The target is the polyhydroxyalkanoic acid system protein from Cellvibrionales.

Target sequence: MSSISISKSHNMSNMQLQSLVEGLGRDLQLKYGGNYQIKDNLVTYTYSGIKAQISFDKLEVNIQASLGFMMTAFKGAIEEKINLYLEEKIS

Starting nanobody, numbered sequentially along the chain: QVQLQESGGGLVQAGGSLRLSCAASGGTSGILVMGWFRQAPGKEREFVAASLVRFGVTYYADSVRGRFTISRDNAKNTVYLEMNSLKPEDTAVYYCAAAGEDDDKTLRAEDFEFWGQGTQVTVSS

This is the structural model for those sequences.
Amino acid sequence: MSSISISKSHNMSNMQLQSLVEGLGRDLQLKYGGNYQIKDNLVTYTYSGIKAQISFDKLEVNIQASLGFMMTAFKGAIEEKINLYLEEKIS
Amino acid sequence: QVQLQESGGGLVQAGGSLRLSCAASGGTSGILVMGWFRQAPGKEREFVAASLVRFGVTYYADSVRGRFTISRDNAKNTVYLEMNSLKPEDTAVYYCAAAGEDDDKTLRAEDFEFWGQGTQVTVSS
């Protein structure tokens, strides 16, 4: 198993952060399937071979994901996709 | 039962290009990954490229990275392998393969559940 750890600084307001937290799990589930849970500022997303935790504070967005064996081969491509998404949403 | 059918193989000169297709039919909803393997005469079947069905991410063997492109048409349940800058060492039977969910599976041939019949690609020098 392998993992992805990404952090990105942001200047979002509390209102923007709350909107992002409430929408992210839903959008991931609608786009890719899987399941999500939201507790405060933490989104936990699970889908076959991936378990991701996305957390937010006033300074950063933090992503921790663990990948199963087959998904590990795709780690680089997944990291790139996450980074591009963050650049788009948090720029 | 998932069925895979390859097409597009043939004879091409070194430096040329070919595009392989693999159409999937049957109960395809449980497929996580689709990809391509190849087997040259006297050698073991080897991994070429794979794509995750839902996330659209791809992975390539080092020997083909930059020359081959895997893509997928979800509406047609079809995966493609565009092969460019072909070399004589690319000569092989190319097999389409698919696998479903399993935490212990890898991109080794033994972990793929469904296979096509194969299509011959021959690259002349």

Every structure and every effect on binding here is computed, not measured.

## Design 1: K105W

We begin in the binder's CDR3 with K105W. The lysine rests against target M70, and their backbones share a hydrogen bond. Predicted binding is reduced, so we keep the starting sequence as our parent. The variant has no reliable pose to inspect, but a rigid indole may fit poorly where a flexible chain lay.

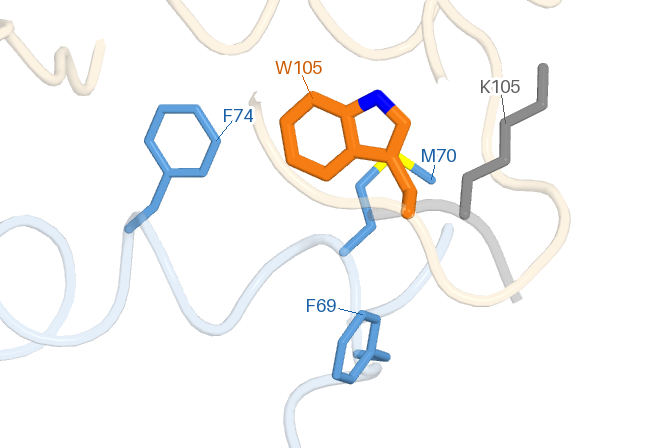
K105W near target F69, M70 and F74, with the old side chain in gray, the new one in orange and target residues in blue. Dashes in these pictures mark polar contacts in a single prediction; some don't hold up in repeat predictions, and the text doesn't count them.

## Design 2: D104A

Next door, D104A removes a charge that only grazes target F69. Predicted binding is essentially unchanged, and the aspartate stays. Alanine grazes F69 too, and although a few contacts shift elsewhere, this side chain seems to contribute little.

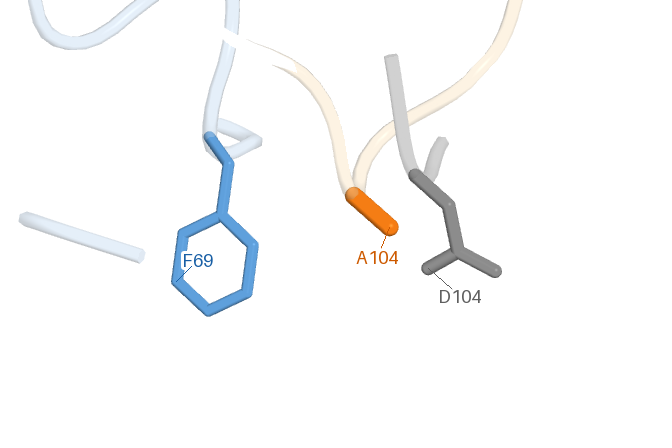
D104A beside target F69.

## Design 3: A99Q

A99Q lengthens a CDR3 residue that scarcely reaches target M70. Computed binding holds about level, so the swap is set aside. Glutamine makes no more of that contact than alanine does, while binder L32 gains contact with M70 and binder K105 stops packing against it.

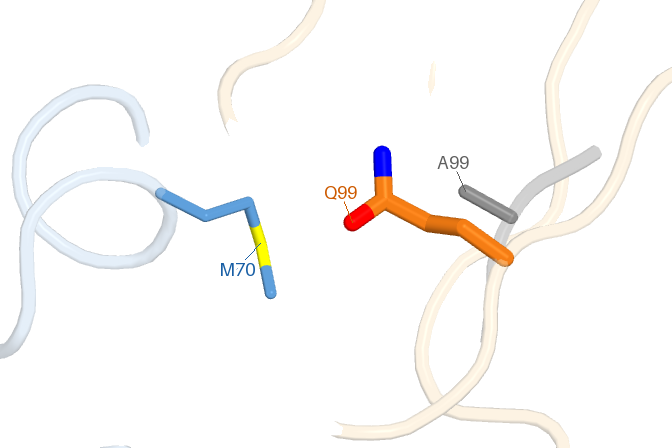
A99Q beside target M70.

## Design 4: V57F

Now we turn to CDR2 and V57F. The valine sits against F74, A77 and I78 on a target helix. Computed binding goes up, and this becomes the parent sequence. Phenylalanine keeps all three partners and also reaches target K81. The larger ring probably covers more of this greasy surface, including the hydrocarbon part of the lysine.

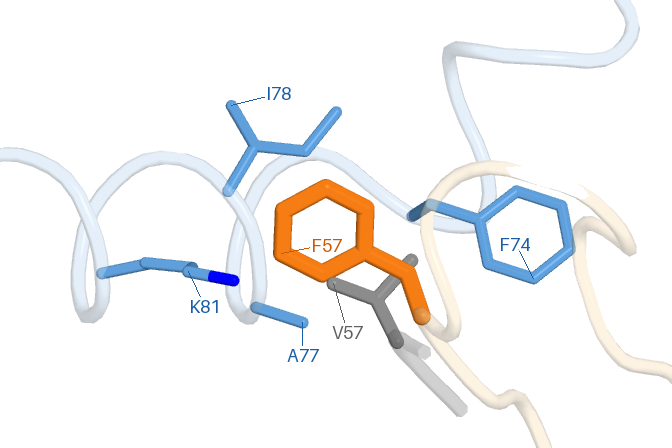
V57F with target F74, A77, I78 and K81.

## Design 5: L52I+F55G

L52I+F55G changes the CDR2 loop in two places. Binder L52 touches target M71 and F74, while binder F55 nestles among target Y32, Y45, Y47 and I50. Predicted binding is sharply reduced, no dependable pose emerges, and we keep neither swap. Taking a ring out of that aromatic cluster is a plausible cause, but this design cannot separate the two effects.

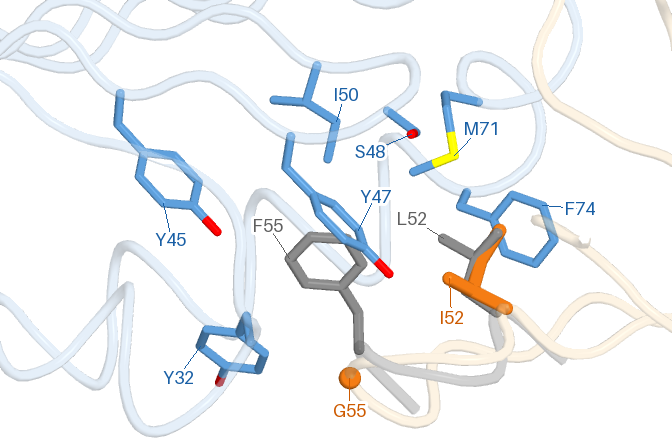
L52I+F55G with target Y32, Y45, Y47, S48, I50, M71 and F74.

## Design 6: D103A

Back in CDR3, D103A trims an aspartate that just brushes target F69. There is no real change in predicted binding, and the parent sequence stands. Alanine is equally peripheral, which suggests that this charge, like its neighbor's, matters little to the interface.

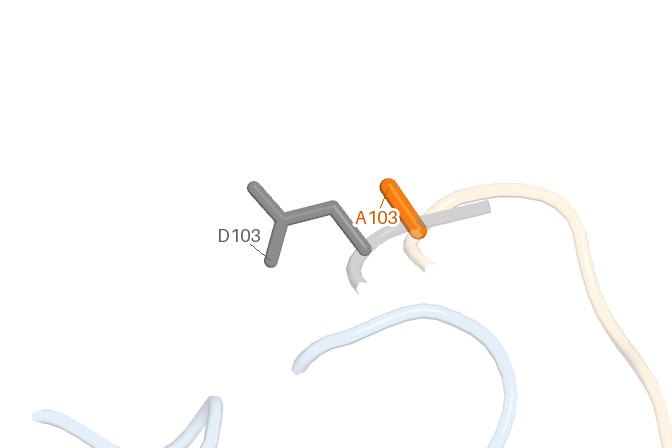
D103A, with no target residue close enough to draw.

## Design 7: L32Y

In CDR1, L32Y replaces a leucine lying against target S48 and M71. Predicted binding is improved, and we carry the tyrosine forward alongside F57. It packs against target S48 and M70 and forms a hydrogen bond to the S48 backbone, while binder F55 picks up M71. Tyrosine likely suits this spot because it offers both a ring for the methionine and a hydroxyl for the exposed loop backbone.

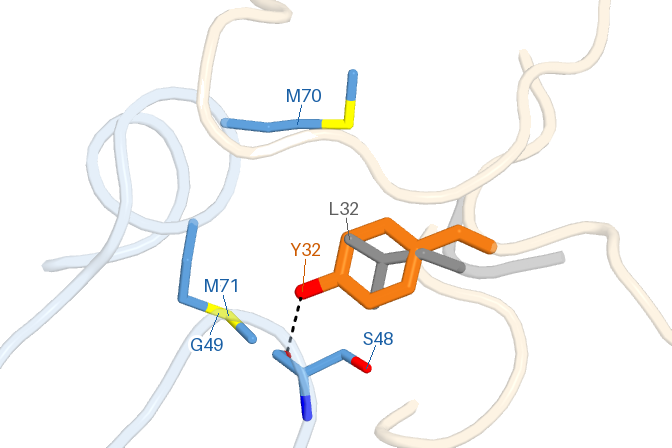
L32Y with target S48, G49, M70 and M71.

## Design 8: F57N+Y59D

Consider F57N+Y59D. In CDR2, F57 covers target F74, A77, I78 and K81, and Y59 lies against target A73 and F74. Computed binding goes down steeply, and both swaps are dropped. The complex cannot be modelled with confidence. Presumably small polar groups are poor cover for a hydrophobic helix face, though we cannot say how the loss divides between them.

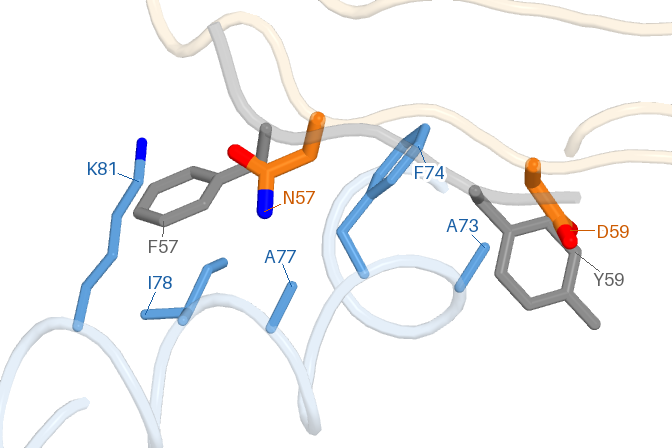
F57N+Y59D with target A73, F74, A77, I78 and K81.

## Design 9: L107K

L107K puts a positive charge in CDR3, where leucine contacts target M70, A73 and F74. The result is a large reduction in predicted binding, so leucine remains. With no trustworthy pose, we can only infer that a charged group is costly to tuck against these nonpolar residues.

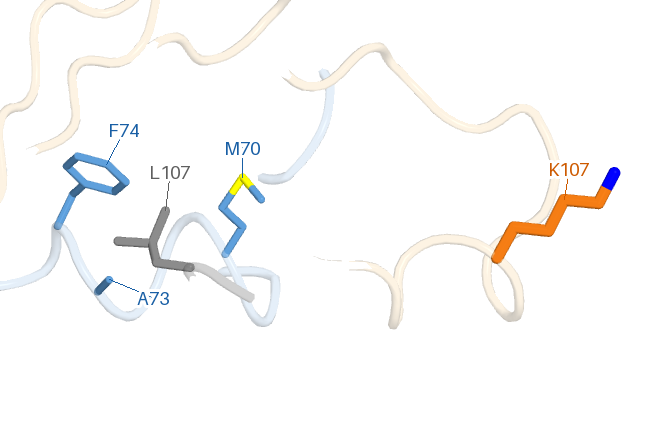
L107K laid onto the earlier design's pose, with target M70, A73 and F74.

## Design 10: L52Q

L52Q puts an amide in place of the CDR2 leucine touching target M71 and F74. Up goes computed binding, and Q52 joins the parent sequence. Glutamine keeps the same two partners, but its surroundings shift. Binder V33 gains target F74, binder R54 gains target Y32, and binder F57 gains target M71. Meanwhile binder K105 loses its backbone hydrogen bond, and binder L107 lets go of M70 and F74. The benefit may come from this reseating, since glutamine's own contacts do not explain it.

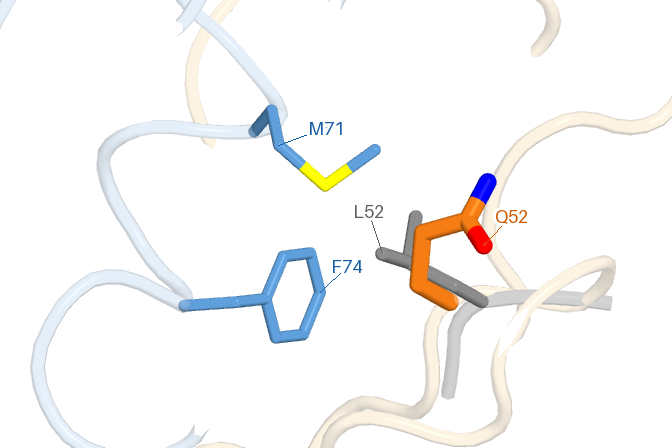
L52Q with target M71 and F74.

## Design 11: Y32S

With Y32S we keep a hydroxyl but remove the ring from the binder tyrosine, which touches target S48 and M70 and bonds to the S48 backbone. Predicted binding is greatly reduced, and we stay with tyrosine. Serine makes no lasting contact with the target, probably because it is too short. Binder D103 and K105 gain backbone hydrogen bonds to target F69 and M70, but these evidently do not compensate.

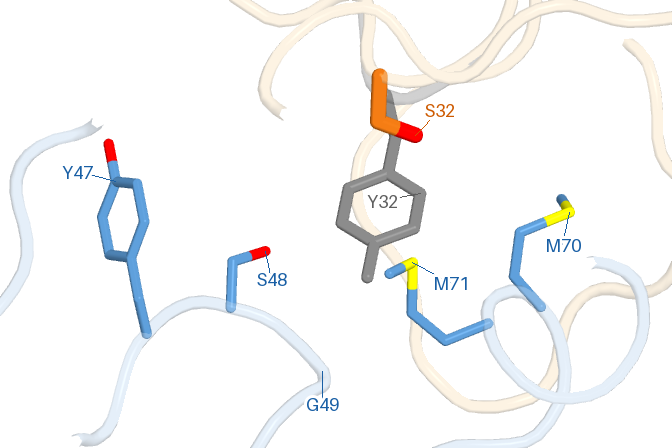
Y32S with target Y47, S48, G49, M70 and M71.

## Design 12: Q52I

Q52I places a branched hydrocarbon where the binder's glutamine meets target M71 and F74. Computed binding goes down, so glutamine is retained. Isoleucine touches the same pair, yet several neighbors revert to their arrangement with leucine: binder K105 regains its backbone bond, L107 regains target M70 and F74, and V33 loses F74. This supports the idea that position 52 influences how the loops settle, and that a greasier side chain is no advantage here.

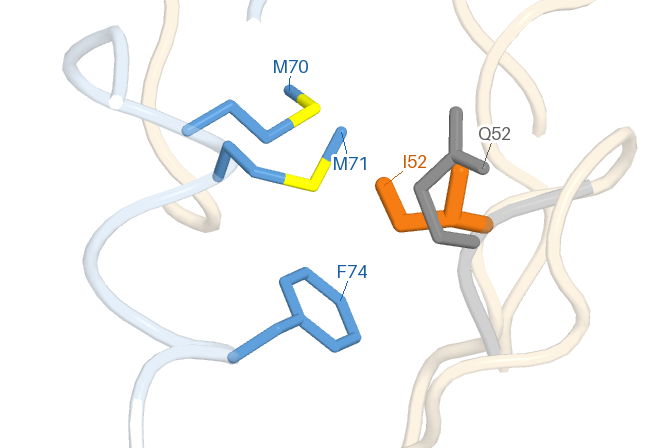
Q52I with target M70, M71 and F74.

## Design 13: R54T+D102G

R54T+D102G involves two loops. In CDR2, R54 lies against target Y32 and Y47 and hydrogen bonds to Y47. In CDR3, D102 barely meets target M70. Predicted binding is improved, and both swaps enter the parent sequence.

Threonine packs against target Y47 and S48 and hydrogen bonds to S48, while glycine only skims F69 and M70. Binder F55 also gains S48, as binder E101 gives up its contacts with S48 and G49. A short polar residue may fit that target loop more snugly, or glycine may relax CDR3. Neither swap is tested alone, so the credit is shared.

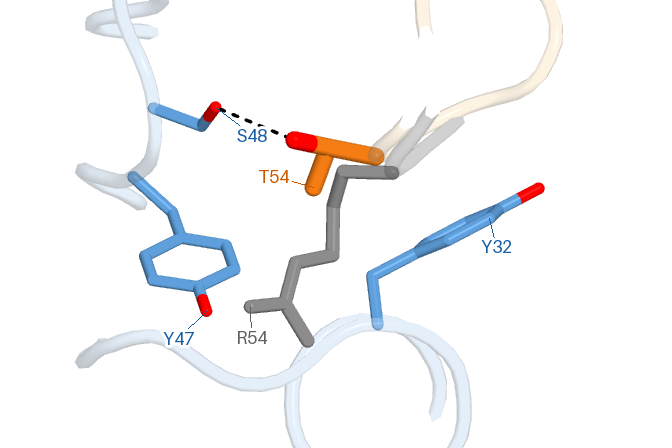
R54T with target Y32, Y47 and S48.

## Design 14: Y32F+K105N

Y32F+K105N removes the hydroxyl from binder Y32, which bonds to the target S48 backbone and touches S48 and M70. It also shortens binder K105, another partner of M70. Computed binding goes down a long way, and the pair is discarded. Phenylalanine sits against target M70 and M71 with no bond to S48, and asparagine moves to target F69 and T72. Either the missing hydrogen bond or the lysine's lost packing could be responsible.

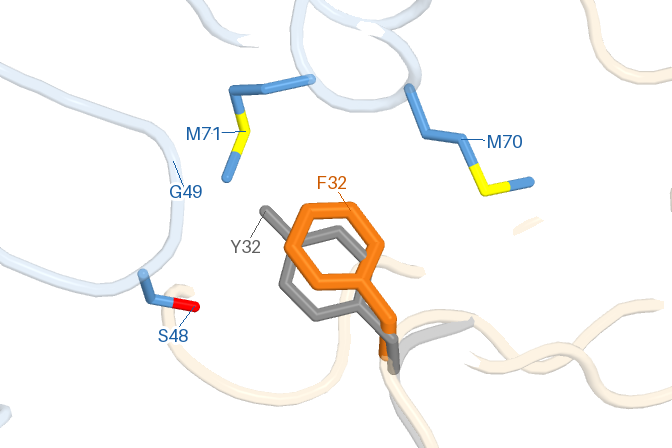
Y32F with target S48, G49, M70 and M71.

## Design 15: L107D

By now binder L107 packs only against target A73, and L107D gives it a negative charge. We see a large reduction in predicted binding and no credible pose, so the parent sequence is kept. Charges of both signs have now fared badly here, suggesting that this position needs nonpolar character even when its contacts look modest.

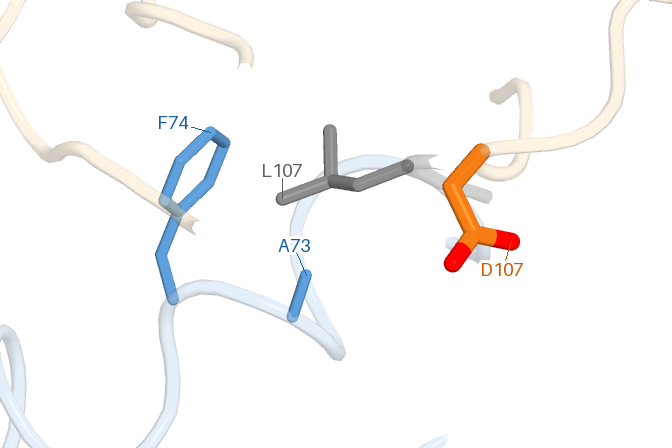
L107D with target A73 and F74.

## Design 16: K105L

K105L exchanges the binder lysine resting on target M70 for a hydrophobic residue. Predicted binding is strongly reduced, and lysine stays. Leucine still touches M70, but binder V33 loses that methionine and binder A50 loses target F74, while binder Y32 and E101 gain M71 and M70 respectively. The contacts do not fully explain so large a drop. Taken with tryptophan and asparagine, the result suggests that lysine's slender, flexible chain or its charge is hard to replace.

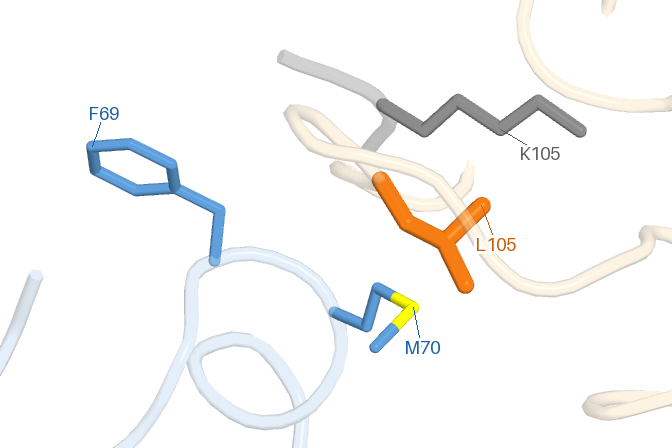
K105L with target F69 and M70.

## Design 17: V33G

V33G strips the side chain from a CDR1 valine in contact with target M70 and F74. Computed binding goes down markedly, so we hold on to valine. No convincing pose is found. Glycine probably leaves a gap beside two central hydrophobic residues, and it may loosen the loop as well.

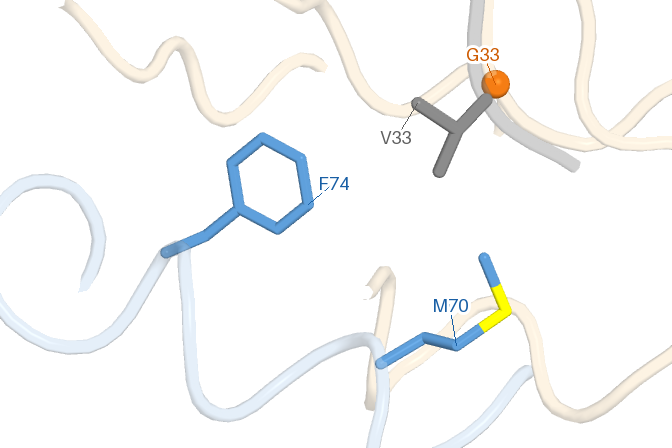
V33G laid onto the earlier design's pose, with target M70 and F74.

## Design 18: Y32K+F57Q

Y32K+F57Q replaces two binder rings with flexible polar chains. Y32 bonds to the target S48 backbone and touches S48 and M70, while F57 spans target M71, F74, A77, I78 and K81. Predicted binding is heavily reduced, the pose is uncertain, and neither swap is kept. Losing aromatic packing is a likely reason, although the two contributions cannot be told apart.

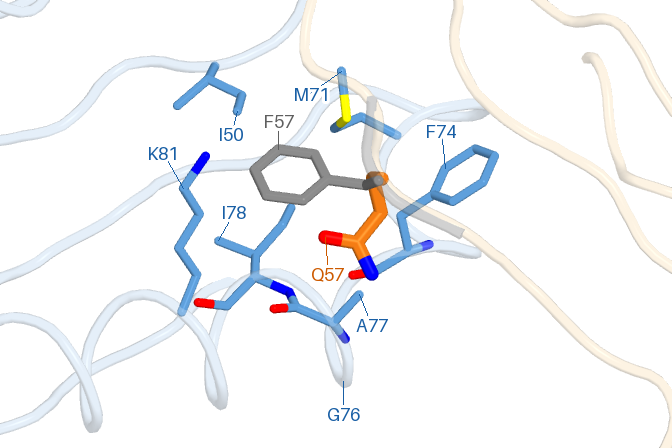
F57Q laid onto the earlier design's pose, with target I50, M71, F74, G76, A77, I78 and K81.

## What this target wants

The best sequence overall is design 13, which carries L32Y+L52Q+R54T+V57F+D102G. Its predicted binding is greatly improved over the start, and its interface is modelled with confidence.

Final sequence: QVQLQESGGGLVQAGGSLRLSCAASGGTSGIYVMGWFRQAPGKEREFVAASQVTFGFTYYADSVRGRFTISRDNAKNTVYLEMNSLKPEDTAVYYCAAAGEGDDKTLRAEDFEFWGQGTQVTVSS

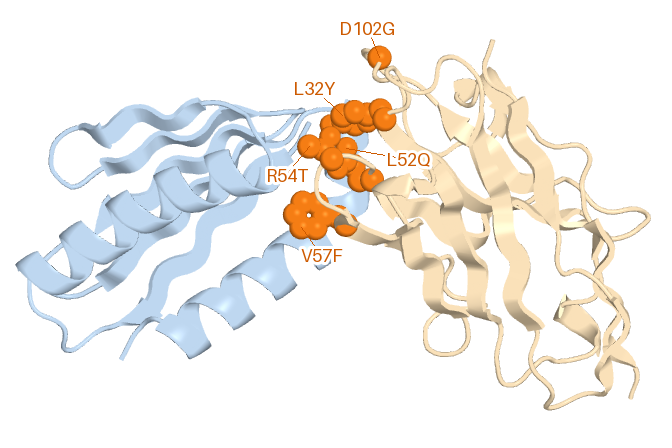
The whole final complex, with the target in pale blue, the binder in pale orange and side chains that differ from the start as orange spheres.

The predictions favor broad hydrophobic cover for the target's helical surface from M70 to K81, particularly M70, M71 and F74. On the binder, that means phenylalanine over valine at 57, valine at 33 and leucine at 107. Binder Y59 adds a ring against the helix, and F55 fills the neighboring site formed by target Y32, Y45, Y47 and I50, though those two are only changed in paired swaps.

At the target's S48 loop, the predictions favor hydrogen bond partners with the right reach: tyrosine at binder position 32 and, with the caveat that it arrives alongside G102, threonine at 54. They also prefer glutamine to leucine or isoleucine at binder 52, and lysine to the replacements tried at 105, so extra hydrophobicity does not help everywhere.

Avoid charge at binder 107, shrinking 32 or 33, and trading the interface rings for glycine or polar side chains. The single swaps at the peripheral binder positions 99, 103 and 104 leave predicted binding about where it was.